# Mutating an antibody Fv against a Thalassomonas DUF3144 protein

The target was a DUF3144 domain-containing protein from Thalassomonas, possibly just one domain of it. The site was a mostly helical surface mixing acidic, aromatic and aliphatic side chains.

Target sequence: MSESTPTPNEKAAAKSTPSETPDKEKASEVAEKDTAKQLKADMLQLCDDFAQFNEECAFVCDAFASIVREPETLDDPTIAGFSHYSIWLKEQVESFKERIYEAQRSLNR

Starting Fv: VH: QVQLVQSGAEMKKPGSSVKVSCKASGGSISTYSIDWVRQAPGQGLEWMGGIIPYYDDTKYAEKFQGRLTITADRATNTAYMELSSLRFEDTAIYYCARGFPLFGFFGILGYWGQGTLVTVSS VL: DIVMTQSPLSLPVTPGEPASISCRSNQSLLYSKAVNLLNWYLQRPGQSPQVLIYFASRRYPGVPDRFSGSGSGTDFTLKISRVEAEDVGVYYCMQSLELPLTFGPGTKVDIK

Predicted structure:
């Protein structure tokens, strides 16, 4: 197996002669490192995006807290805004769920 | 972090059209508004119109109705404006901004592109 | 259209001292008796505008606490408690109560 793809490039890695399958293991190890590097980058982006999402939720919570004491102020533009916000929230939560599951799958591979 | 990158400066003749792109990264534009705001040399800021891509819902300032078209491509996370029948007074920097639409209105313009200078001259 | 005005239009400042900018609208910006739909933006020389304040008084995330907003209805104020060199630029208020969105004429803040 060591030499099912025998490339001489691993010869000098060689101290001794027993590195005949190292190209296959080296390629697998390099691919694994590339996957881990991508996972780290994906996780950093996920954290930043969630922090931004949390701030946007705070905007909405501020608006709701201001409005709840005046229920007679619910007019058509206000209702449309709440309706859109529920769509936005569902989209964001589903997106974060999918990204978290993809990260989990990457860890379990 | 959300970034908006706009297409480059344009030199146009009167009567022609210009199309400016606004590509977002670091966050989706789908359920936000993308607003277009221009600034003539030495002048203030003027809202032109905007779109909520999720609904393909566009709004235009009356001043630009009929010659401004705003579109978005959710697959490429990119919005566009096209202004036709250009006049000398359309010379300005054109900004896109991502807004958080609250209560059915375009609201807080939280992220802005770098601006695109459009110069209309003969 | 809602007309926005600002005062002063030009504001020379000394670093370390406070600054205050007034914004007025020709109709109330108080939405649903709860929220003033008034934002403040800063455009530094050669840069795009950036949001500072929303809902008249709330700092946008990342904005230094030397910036504060106040007011309700038709009269609003932006204050900078201690002006720094990077605060130079043009400050715009903007209403988002109705379309078209409209900005004030801007207040140019400059170092003396």
């Amino acid at each position: 197996m060591s030499e099912s793809t025998p490339t001489p490039n691993e010869k000098a890695a060689a101290k001794s002669t027993p590195s005949e399958t190292p190209d296959k293991e080296k390629a697998s190890e390099v691919a694994e490192k590339d996957t881990a590097k991508q996972l780290k980058a994906d996780m950093l982006q996920l954290c930043d995006d969630f922090a931004q999402f949390n701030e946007e939720c705070a905007f909405v919570c501020d608006a709701f807290a201001s409005i709840v004491r005046e229920p007679e102020t619910l007019d058509d533009p206000t209702i449309a805004g709440f309706s859109h916000y529920s769509i936005w929230l569902k989209e964001q939560v589903e997106s974060f769920k999918e990204r978290i599951y993809e990260a989990q799958r990457s860890l379990n591979r | 972090q959300v970034q908006l990158v706009q297409s480059g400066a344009e030199m146009k003749k009167p009567g022609s059209s210009v199309k400016v792109s606004c590509k977002a990264s670091g966050g989706s534009i789908s359920t936000y508004s993308i607003d277009w705001v221009r600034q003539a040399p030495g002048q203030g800021l003027e809202w032109m119109g905007g779109i909520i891509p999720y609904y393909d819902d566009t709004k235009y300032a009356e001043k630009f109705q009929g010659r401004l078209t705003i579109t978005a491509d959710r697959a490429t996370n990119t919005a566009y404006m096209e202004l036709s029948s250009l006049r000398f007074e359309d010379t300005a920097i054109y900004y896109c901004a991502r807004g958080f639409p609250l209560f059915g209105f375009f609201g807080i313009l939280g992220y802005w592109g770098q601006g695109t200078l459009v110069t209309v001259s003969s | 259209d809602i007309v926005m005005t600002q005062s002063p239009l030009s504001l020379p400042v000394t670093p370390g001292e406070p600054a205050s900018i007034s914004c007025r609208s020709n109709q109330s910006l108080l939405y649903s008796k709860a929220v003033n739909l008034l934002n403040w933006y800063l455009q530094r020389p050669g840069q795009s505008p950036q949001v500072l304040i929303y809902f008249a008084s709330r700092r946008y995330p990342g904005v230094p606490d030397r910036f504060s907003g106040s007011g309700s209805g038709t009269d609003f104020t932006l204050k900078i408690s201690r002006v720094e060199a990077e605060d130079v630029g043009v400050y715009y208020c903007m209403q988002s109560l109705e379309l078209p969105l409209t900005f004030g004429p801007g207040t140019k803040v400059d170092i003396k």

All structures and binding outcomes here were computed from modeled interfaces, not measured. Binder residues carry HC (heavy chain) or LC (light chain), and unprefixed residues belong to the target. Numbering is sequential along each chain. The starting Fv, which could not be placed reliably on the target, was the first running best.

## HC Y32Q/Y54V/F100Y

It seemed from the model that this mutant bound less strongly than the running best. It removed aromatic rings from CDR-H1 and CDR-H2 and added a hydroxyl in CDR-H3. Neither design docked convincingly, so contacts could not explain the drop.

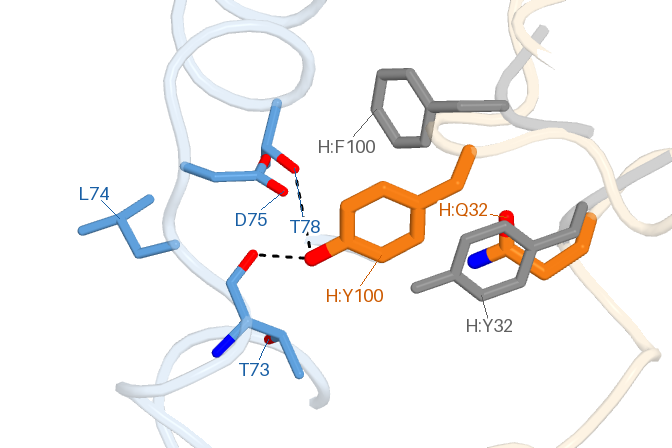
HC F100Y and Y32Q near target Thr73, Leu74, Asp75 and Thr78, with old side chains gray (overlaid on the new pose), new ones orange and the target blue. In every panel, a dashed line is a polar contact in that particular model; the text goes by what most predictions agree on, which may be fewer bonds.

## HC T31L/R98I

With T31L/R98I, predicted binding weakened. A hydroxyl in CDR-H1 and a positive charge in CDR-H3 gave way to hydrocarbon. Losing the charge might matter against an acidic surface, but no trustworthy pose supported that guess.

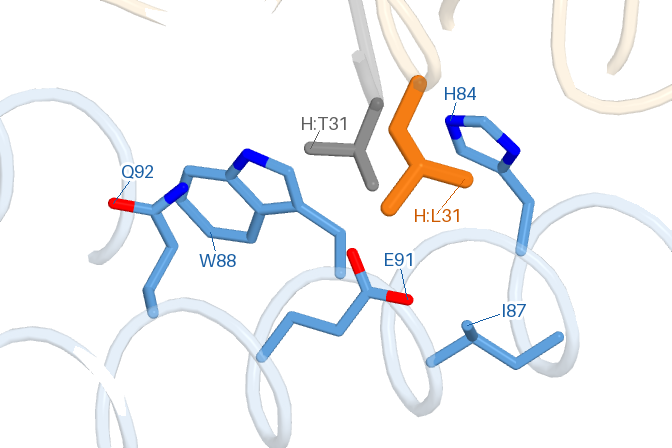
HC T31L with target His84, Ile87, Trp88, Glu91 and Gln92.

## HC F106L

What F106L did to predicted binding was essentially nothing. The placement stayed uncertain with either hydrophobic side chain at this CDR-H3 position, and the starting Fv was kept.

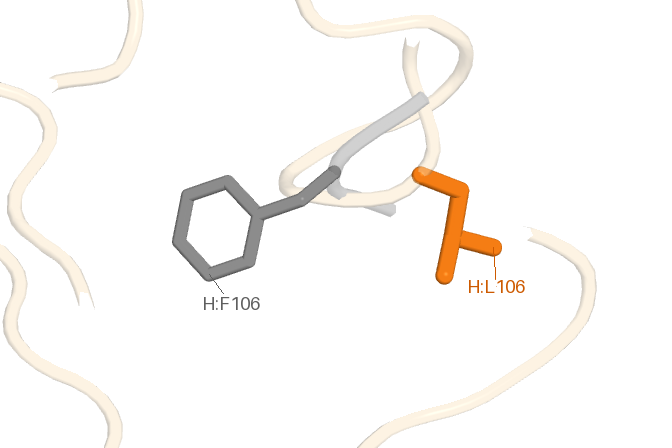
HC F106L, with no target residue close enough to draw.

## HC L102F/Y111R

The modeled complex suggested that this CDR-H3 pair tightened binding. A credible pose appeared, with HC Phe102 against Ala63 and Tyr85, and HC Arg111 hydrogen-bonded to Gln52. A ring suits that nonpolar patch and arginine is a long-reaching donor, though their shares were not separated here. This became the running best.

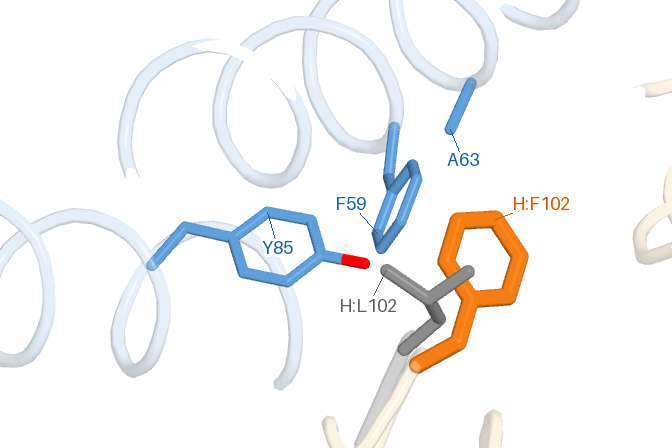
HC L102F with target Phe59, Ala63 and Tyr85.

## HC S28A with LC F55H/R58I

This mutant's complex was likely far looser than the running best's, and the pose became unreliable. HC Ser28 had only grazed Glu91, as had LC Phe55 with Phe59, whereas LC Arg58 in CDR-L2 had formed a salt bridge with Asp62. Isoleucine cannot pair with a carboxylate, making that the obvious but unproven suspect.

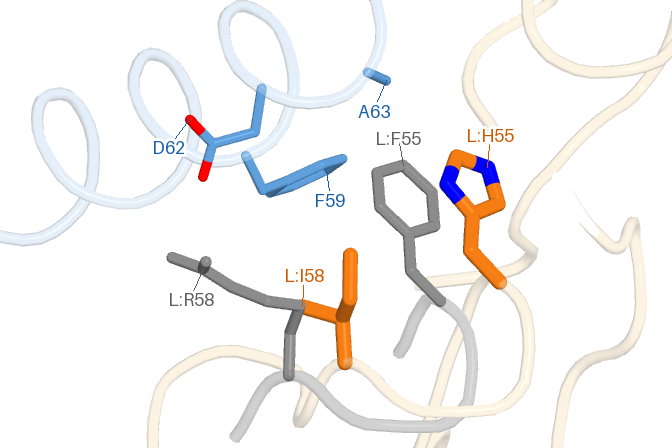
LC F55H and R58I with target Phe59, Asp62 and Ala63.

## HC Y54W/F106L/G110L

This mutant appeared to bind more strongly than the running best in the model. In CDR-H2, HC Tyr54 had touched Ile87, while the broader HC Trp54 covered Ala80, Gly81, His84 and Tyr85 and hydrogen-bonded to Tyr85. HC positions 106 and 110 made no lasting contact before or after.

The pose shifted, giving backbone hydrogen bonds from HC Val2 to Gln52 and from HC Thr31 to Tyr85. HC Thr31 lost its bond to Glu91, and HC Tyr32 left Trp88. The indole was a plausible contributor, but the other mutations could have reshaped CDR-H3. All three were carried forward.

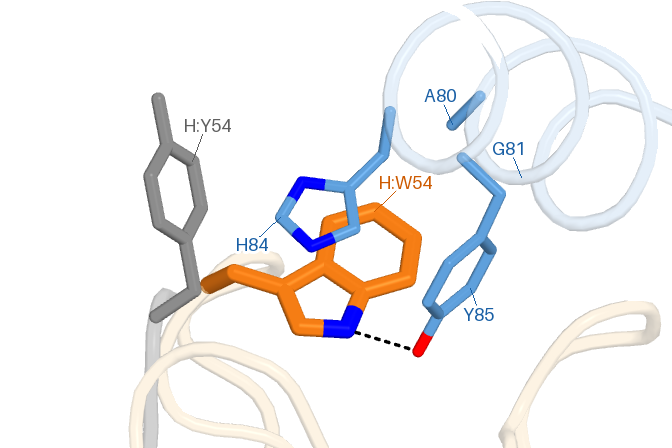
HC Y54W with target Ala80, Gly81, His84 and Tyr85, the old binder overlaid on the new pose.

## HC T31G/F100L with LC P61L

With these mutations, computed binding held steady. HC Gly31 kept the backbone hydrogen bonds to His84 and Tyr85, which need no side chain, but lost Trp88. HC Leu100 retained Glu56, Phe59 and Tyr85 while giving up Val60 and Trp88, and HC Trp54 let go of Tyr85. LC Leu61 extended beyond Glu55 to Asn54 and Ala58, perhaps compensating. None was kept.

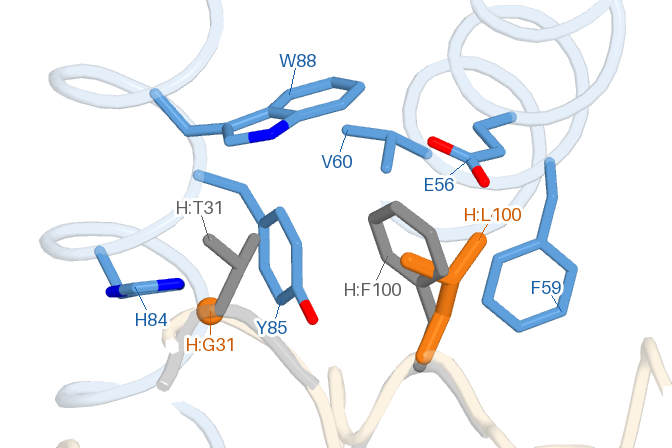
HC F100L and T31G with target Glu56, Phe59, Val60, His84, Tyr85 and Trp88.

## HC Y55L

The predicted effect of Y55L was negligible. HC Tyr55 in CDR-H2 had rested on Pro77 and Ala80, and leucine only brushed Ala80. That packing apparently contributed little in this pose, and tyrosine stayed.

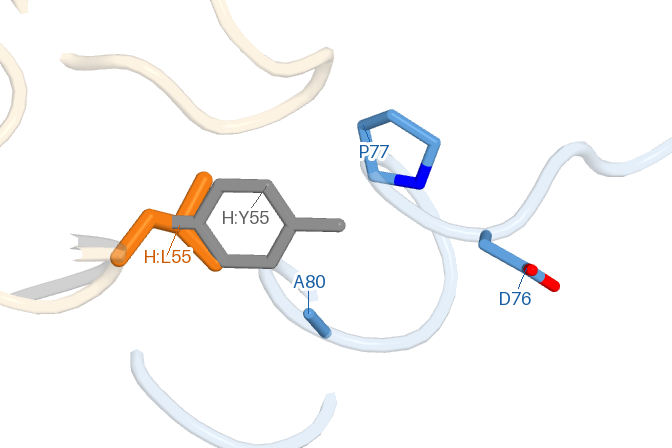
HC Y55L with target Asp76, Pro77 and Ala80.

## HC F100A/L110G

Modeling suggested that this pair loosened binding greatly, leaving no dependable pose. HC Phe100 had spanned Glu56, Phe59, Val60, Tyr85 and Trp88, while HC Leu110 had no persistent contact. Leucine had been tolerated at HC 100, so alanine was probably too small for this hydrophobic patch. Added flexibility from glycine could also have contributed.

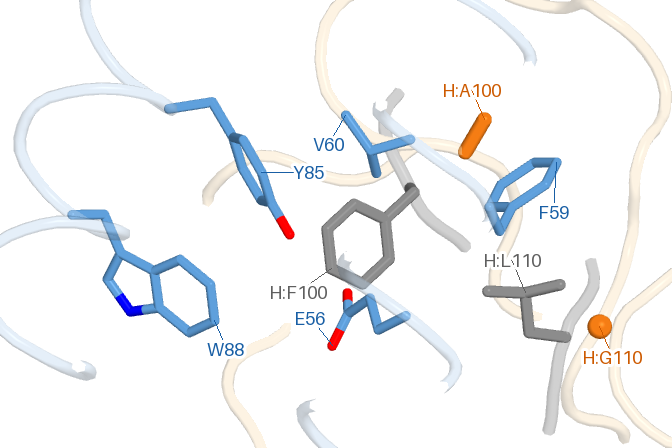
HC F100A and L110G with target Glu56, Phe59, Val60, Tyr85 and Trp88.

## HC F103I

The F103I complex was likely much looser than the running best's. HC Phe103 in CDR-H3 had lain against Ile67 and Thr78, and with isoleucine the Fv no longer docked convincingly. Hydrophobicity alone was evidently insufficient. The loop may have needed the flat ring, or tolerated β-branching poorly.

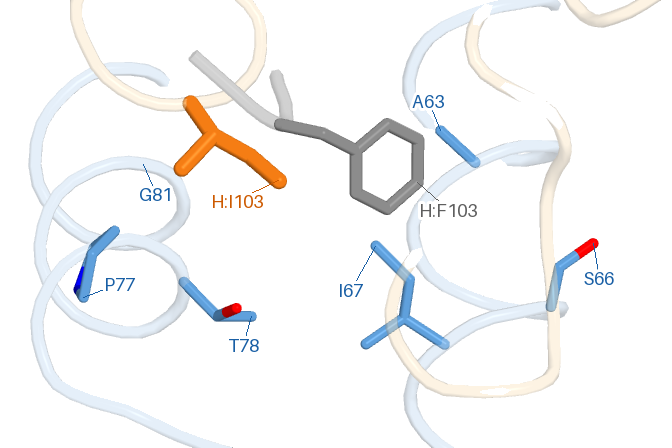
HC F103I with target residues including Ile67, Pro77 and Thr78.

## HC F102L

This reversion was predicted to bind about as strongly as the running best. HC Phe102 had contacted Phe59, Ala63, Phe64, Ile67, Gly81, Phe82 and Tyr85. Leucine held Phe59, Phe82 and Tyr85 and added Val60, while neighboring HC Phe103 picked up Phe82. Repacking seemed to make up for the smaller side chain. Phenylalanine was retained.

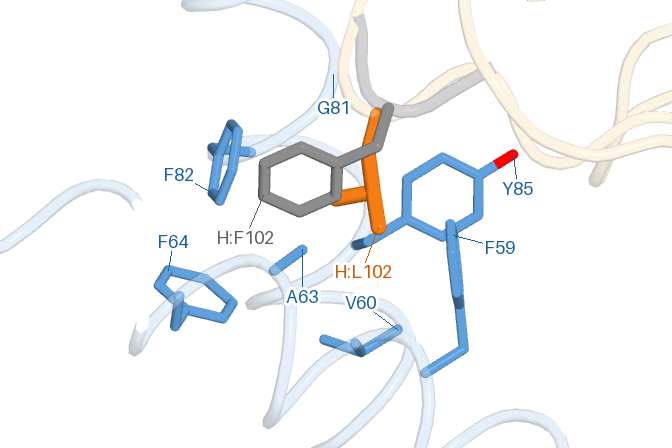
HC F102L with target residues including Phe59, Val60, Phe82 and Tyr85.

## HC G104F

With G104F, modeled binding weakened. HC Gly104 had skimmed Pro77, and the new ring found no stable partner. The pose moved, bringing HC Tyr55 and HC Phe102 onto His84, but HC Thr31 lost Tyr85 and Trp88, and HC Trp54 lost Ala80. Glycine may have allowed a CDR-H3 turn that phenylalanine disfavored.

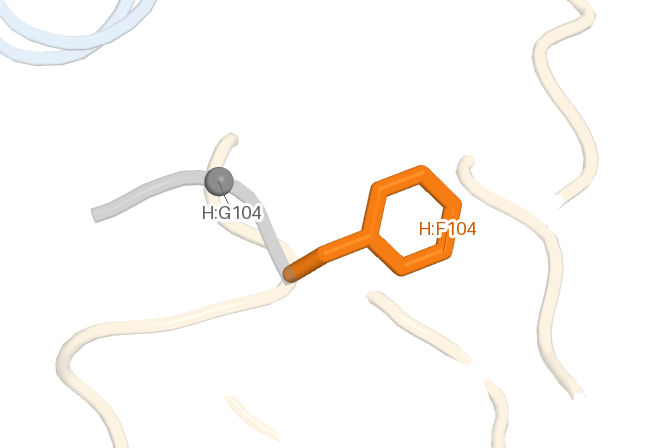
HC G104F, the old binder overlaid on the new pose, with no target residue close enough to draw.

## HC Y32F/Y55L with LC Y54F

These mutations did essentially nothing to predicted binding. Removing the hydroxyls cost the hydrogen bonds from HC Tyr32 to Glu56 and from framework LC Tyr54 to Asp62. Both rings stayed engaged, HC Phe32 on Tyr85 and Trp88, and LC Phe54 on Phe59 and Ala63. HC Leu55 had no regular contact, and HC Trp54 lost ground. New packing, including HC Leu110 on Phe59, may have balanced the losses. The running best stood.

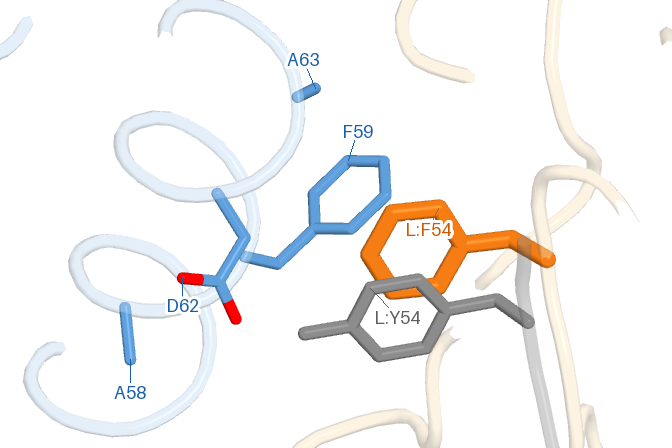
LC Y54F with target Ala58, Phe59, Asp62 and Ala63.

## HC P101N

The modeled complex suggested that P101N tightened binding substantially. HC Pro101 had leaned on Tyr85, yet asparagine made no lasting target contact, so the benefit was presumably indirect. Replacing proline frees the backbone and restores its NH, which may have let CDR-H3 settle differently.

In the shifted pose, HC Thr31 reached Glu91, and HC Tyr32 gained Trp88 and Gln92. The backbone bonds from HC Val2 to Gln52 and from HC Thr31 to Tyr85 were lost. This became the running best.

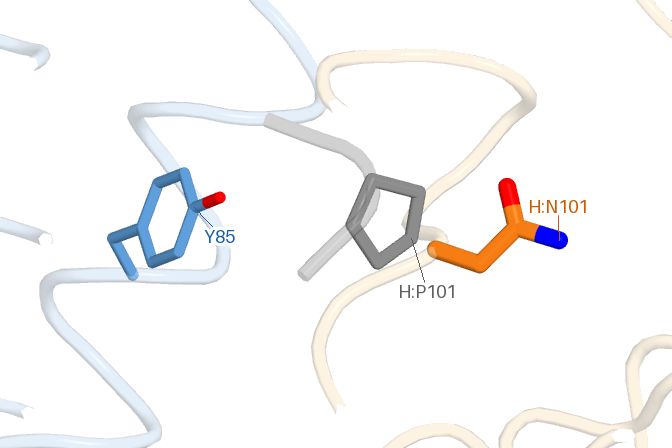
HC P101N with target Tyr85.

## HC Y32I

The complex bearing Y32I was likely far looser. HC Tyr32 had hydrogen-bonded to Glu56 and bridged Trp88 and Gln92, whereas isoleucine reached only Trp88. HC Thr31 and HC Trp54 also lost Glu91, and HC Phe105 lost Phe82, despite a new backbone bond from HC Asn101 to Tyr85. Since phenylalanine had been tolerated in an earlier combination, the ring may have mattered more than the hydroxyl.

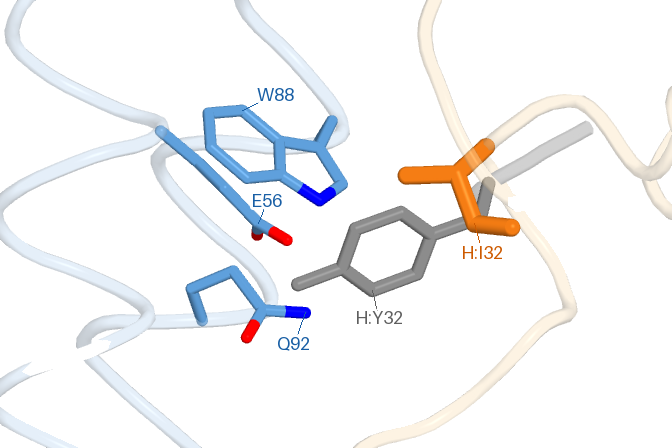
HC Y32I with target Glu56, Trp88 and Gln92.

## LC Y54R

The model indicated that this mutant bound far less strongly, and it gave no reliable pose. LC Tyr54 had contacted Phe59 and hydrogen-bonded to Asp62. Arginine could in principle pair with Asp62, but LC Arg58 already did. Given the earlier tolerance of phenylalanine, lost aromatic packing or crowded positive charge seemed the likely cause.

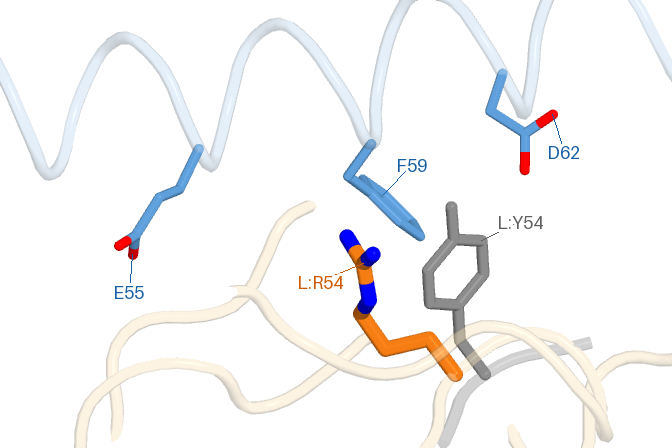
LC Y54R overlaid on the earlier design's pose, with target Glu55, Phe59 and Asp62.

## HC F102L/L106F/R111Y

With these three reversions, predicted binding weakened. Locally they looked productive. HC Leu102 added Gly81 to His84 and Tyr85, HC Phe106 spread from Ile67 to Ala63, Phe82 and Tyr85, and HC Tyr111 kept Gln52, touched Glu56 and hydrogen-bonded to Glu55.

However, HC Phe103 left Ala80, and LC Tyr31 lost its packing with Thr78 and its bond to the Thr73 backbone. Those losses, or removing a positive charge near acidic residues, may have outweighed the gains. No single reversion could be blamed.

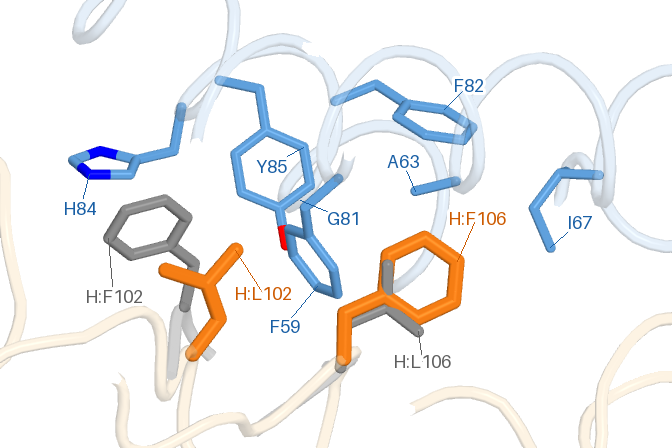
HC L106F and F102L with target residues including Ala63, Ile67, Phe82, His84 and Tyr85.

## The resulting design and what the target wants

The best design overall carried HC Y54W/P101N/L102F/F106L/G110L/Y111R. It had a confidently modeled interface and was predicted to bind far better than the start.

Final Fv: VH: QVQLVQSGAEMKKPGSSVKVSCKASGGSISTYSIDWVRQAPGQGLEWMGGIIPWYDDTKYAEKFQGRLTITADRATNTAYMELSSLRFEDTAIYYCARGFNFFGFLGILLRWGQGTLVTVSS VL: DIVMTQSPLSLPVTPGEPASISCRSNQSLLYSKAVNLLNWYLQRPGQSPQVLIYFASRRYPGVPDRFSGSGSGTDFTLKISRVEAEDVGVYYCMQSLELPLTFGPGTKVDIK

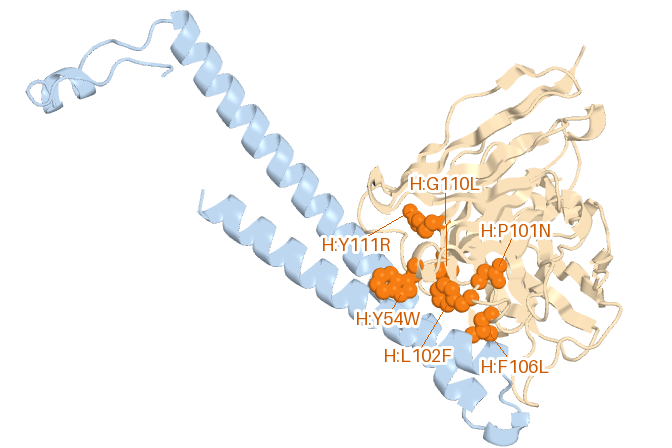
The whole final complex, target pale blue and binder pale orange, with side chains that differ from the start as orange spheres.

The predictions favored a hydrophobic CDR-H3, with HC Phe100 over Phe59, Val60, Tyr85 and Trp88, HC Phe103 at Ala80, and HC Phe105 against Ile67, Thr78, Phe82 and Tyr85. Leucine could stand in at HC 102, or at HC 100 alongside other changes. Loop shape seemed to matter too, with asparagine preferred over proline at HC 101 and glycine over phenylalanine at HC 104.

Around that core, the models favored rings at HC 32, beside Glu56 and Trp88, and at LC 54, beside Phe59. HC Trp54 covered His84, Ile87 and Glu91. At the polar rim, HC Arg98 paired with Glu56 and LC Arg58 with Asp62, while HC Arg111 met Gln52 and LC Tyr31 held Thr73 and Thr78. These arginines and the tryptophan were only tested in combinations, and HC Phe105 and LC Tyr31 were never varied.

The predictions argued against isoleucine at HC 32 or HC 103 and arginine at LC 54, and less conclusively against alanine at HC 100 or removing the rim arginines. They also cautioned against judging a side chain by its own contacts, since what it did to the rest of the interface could matter more.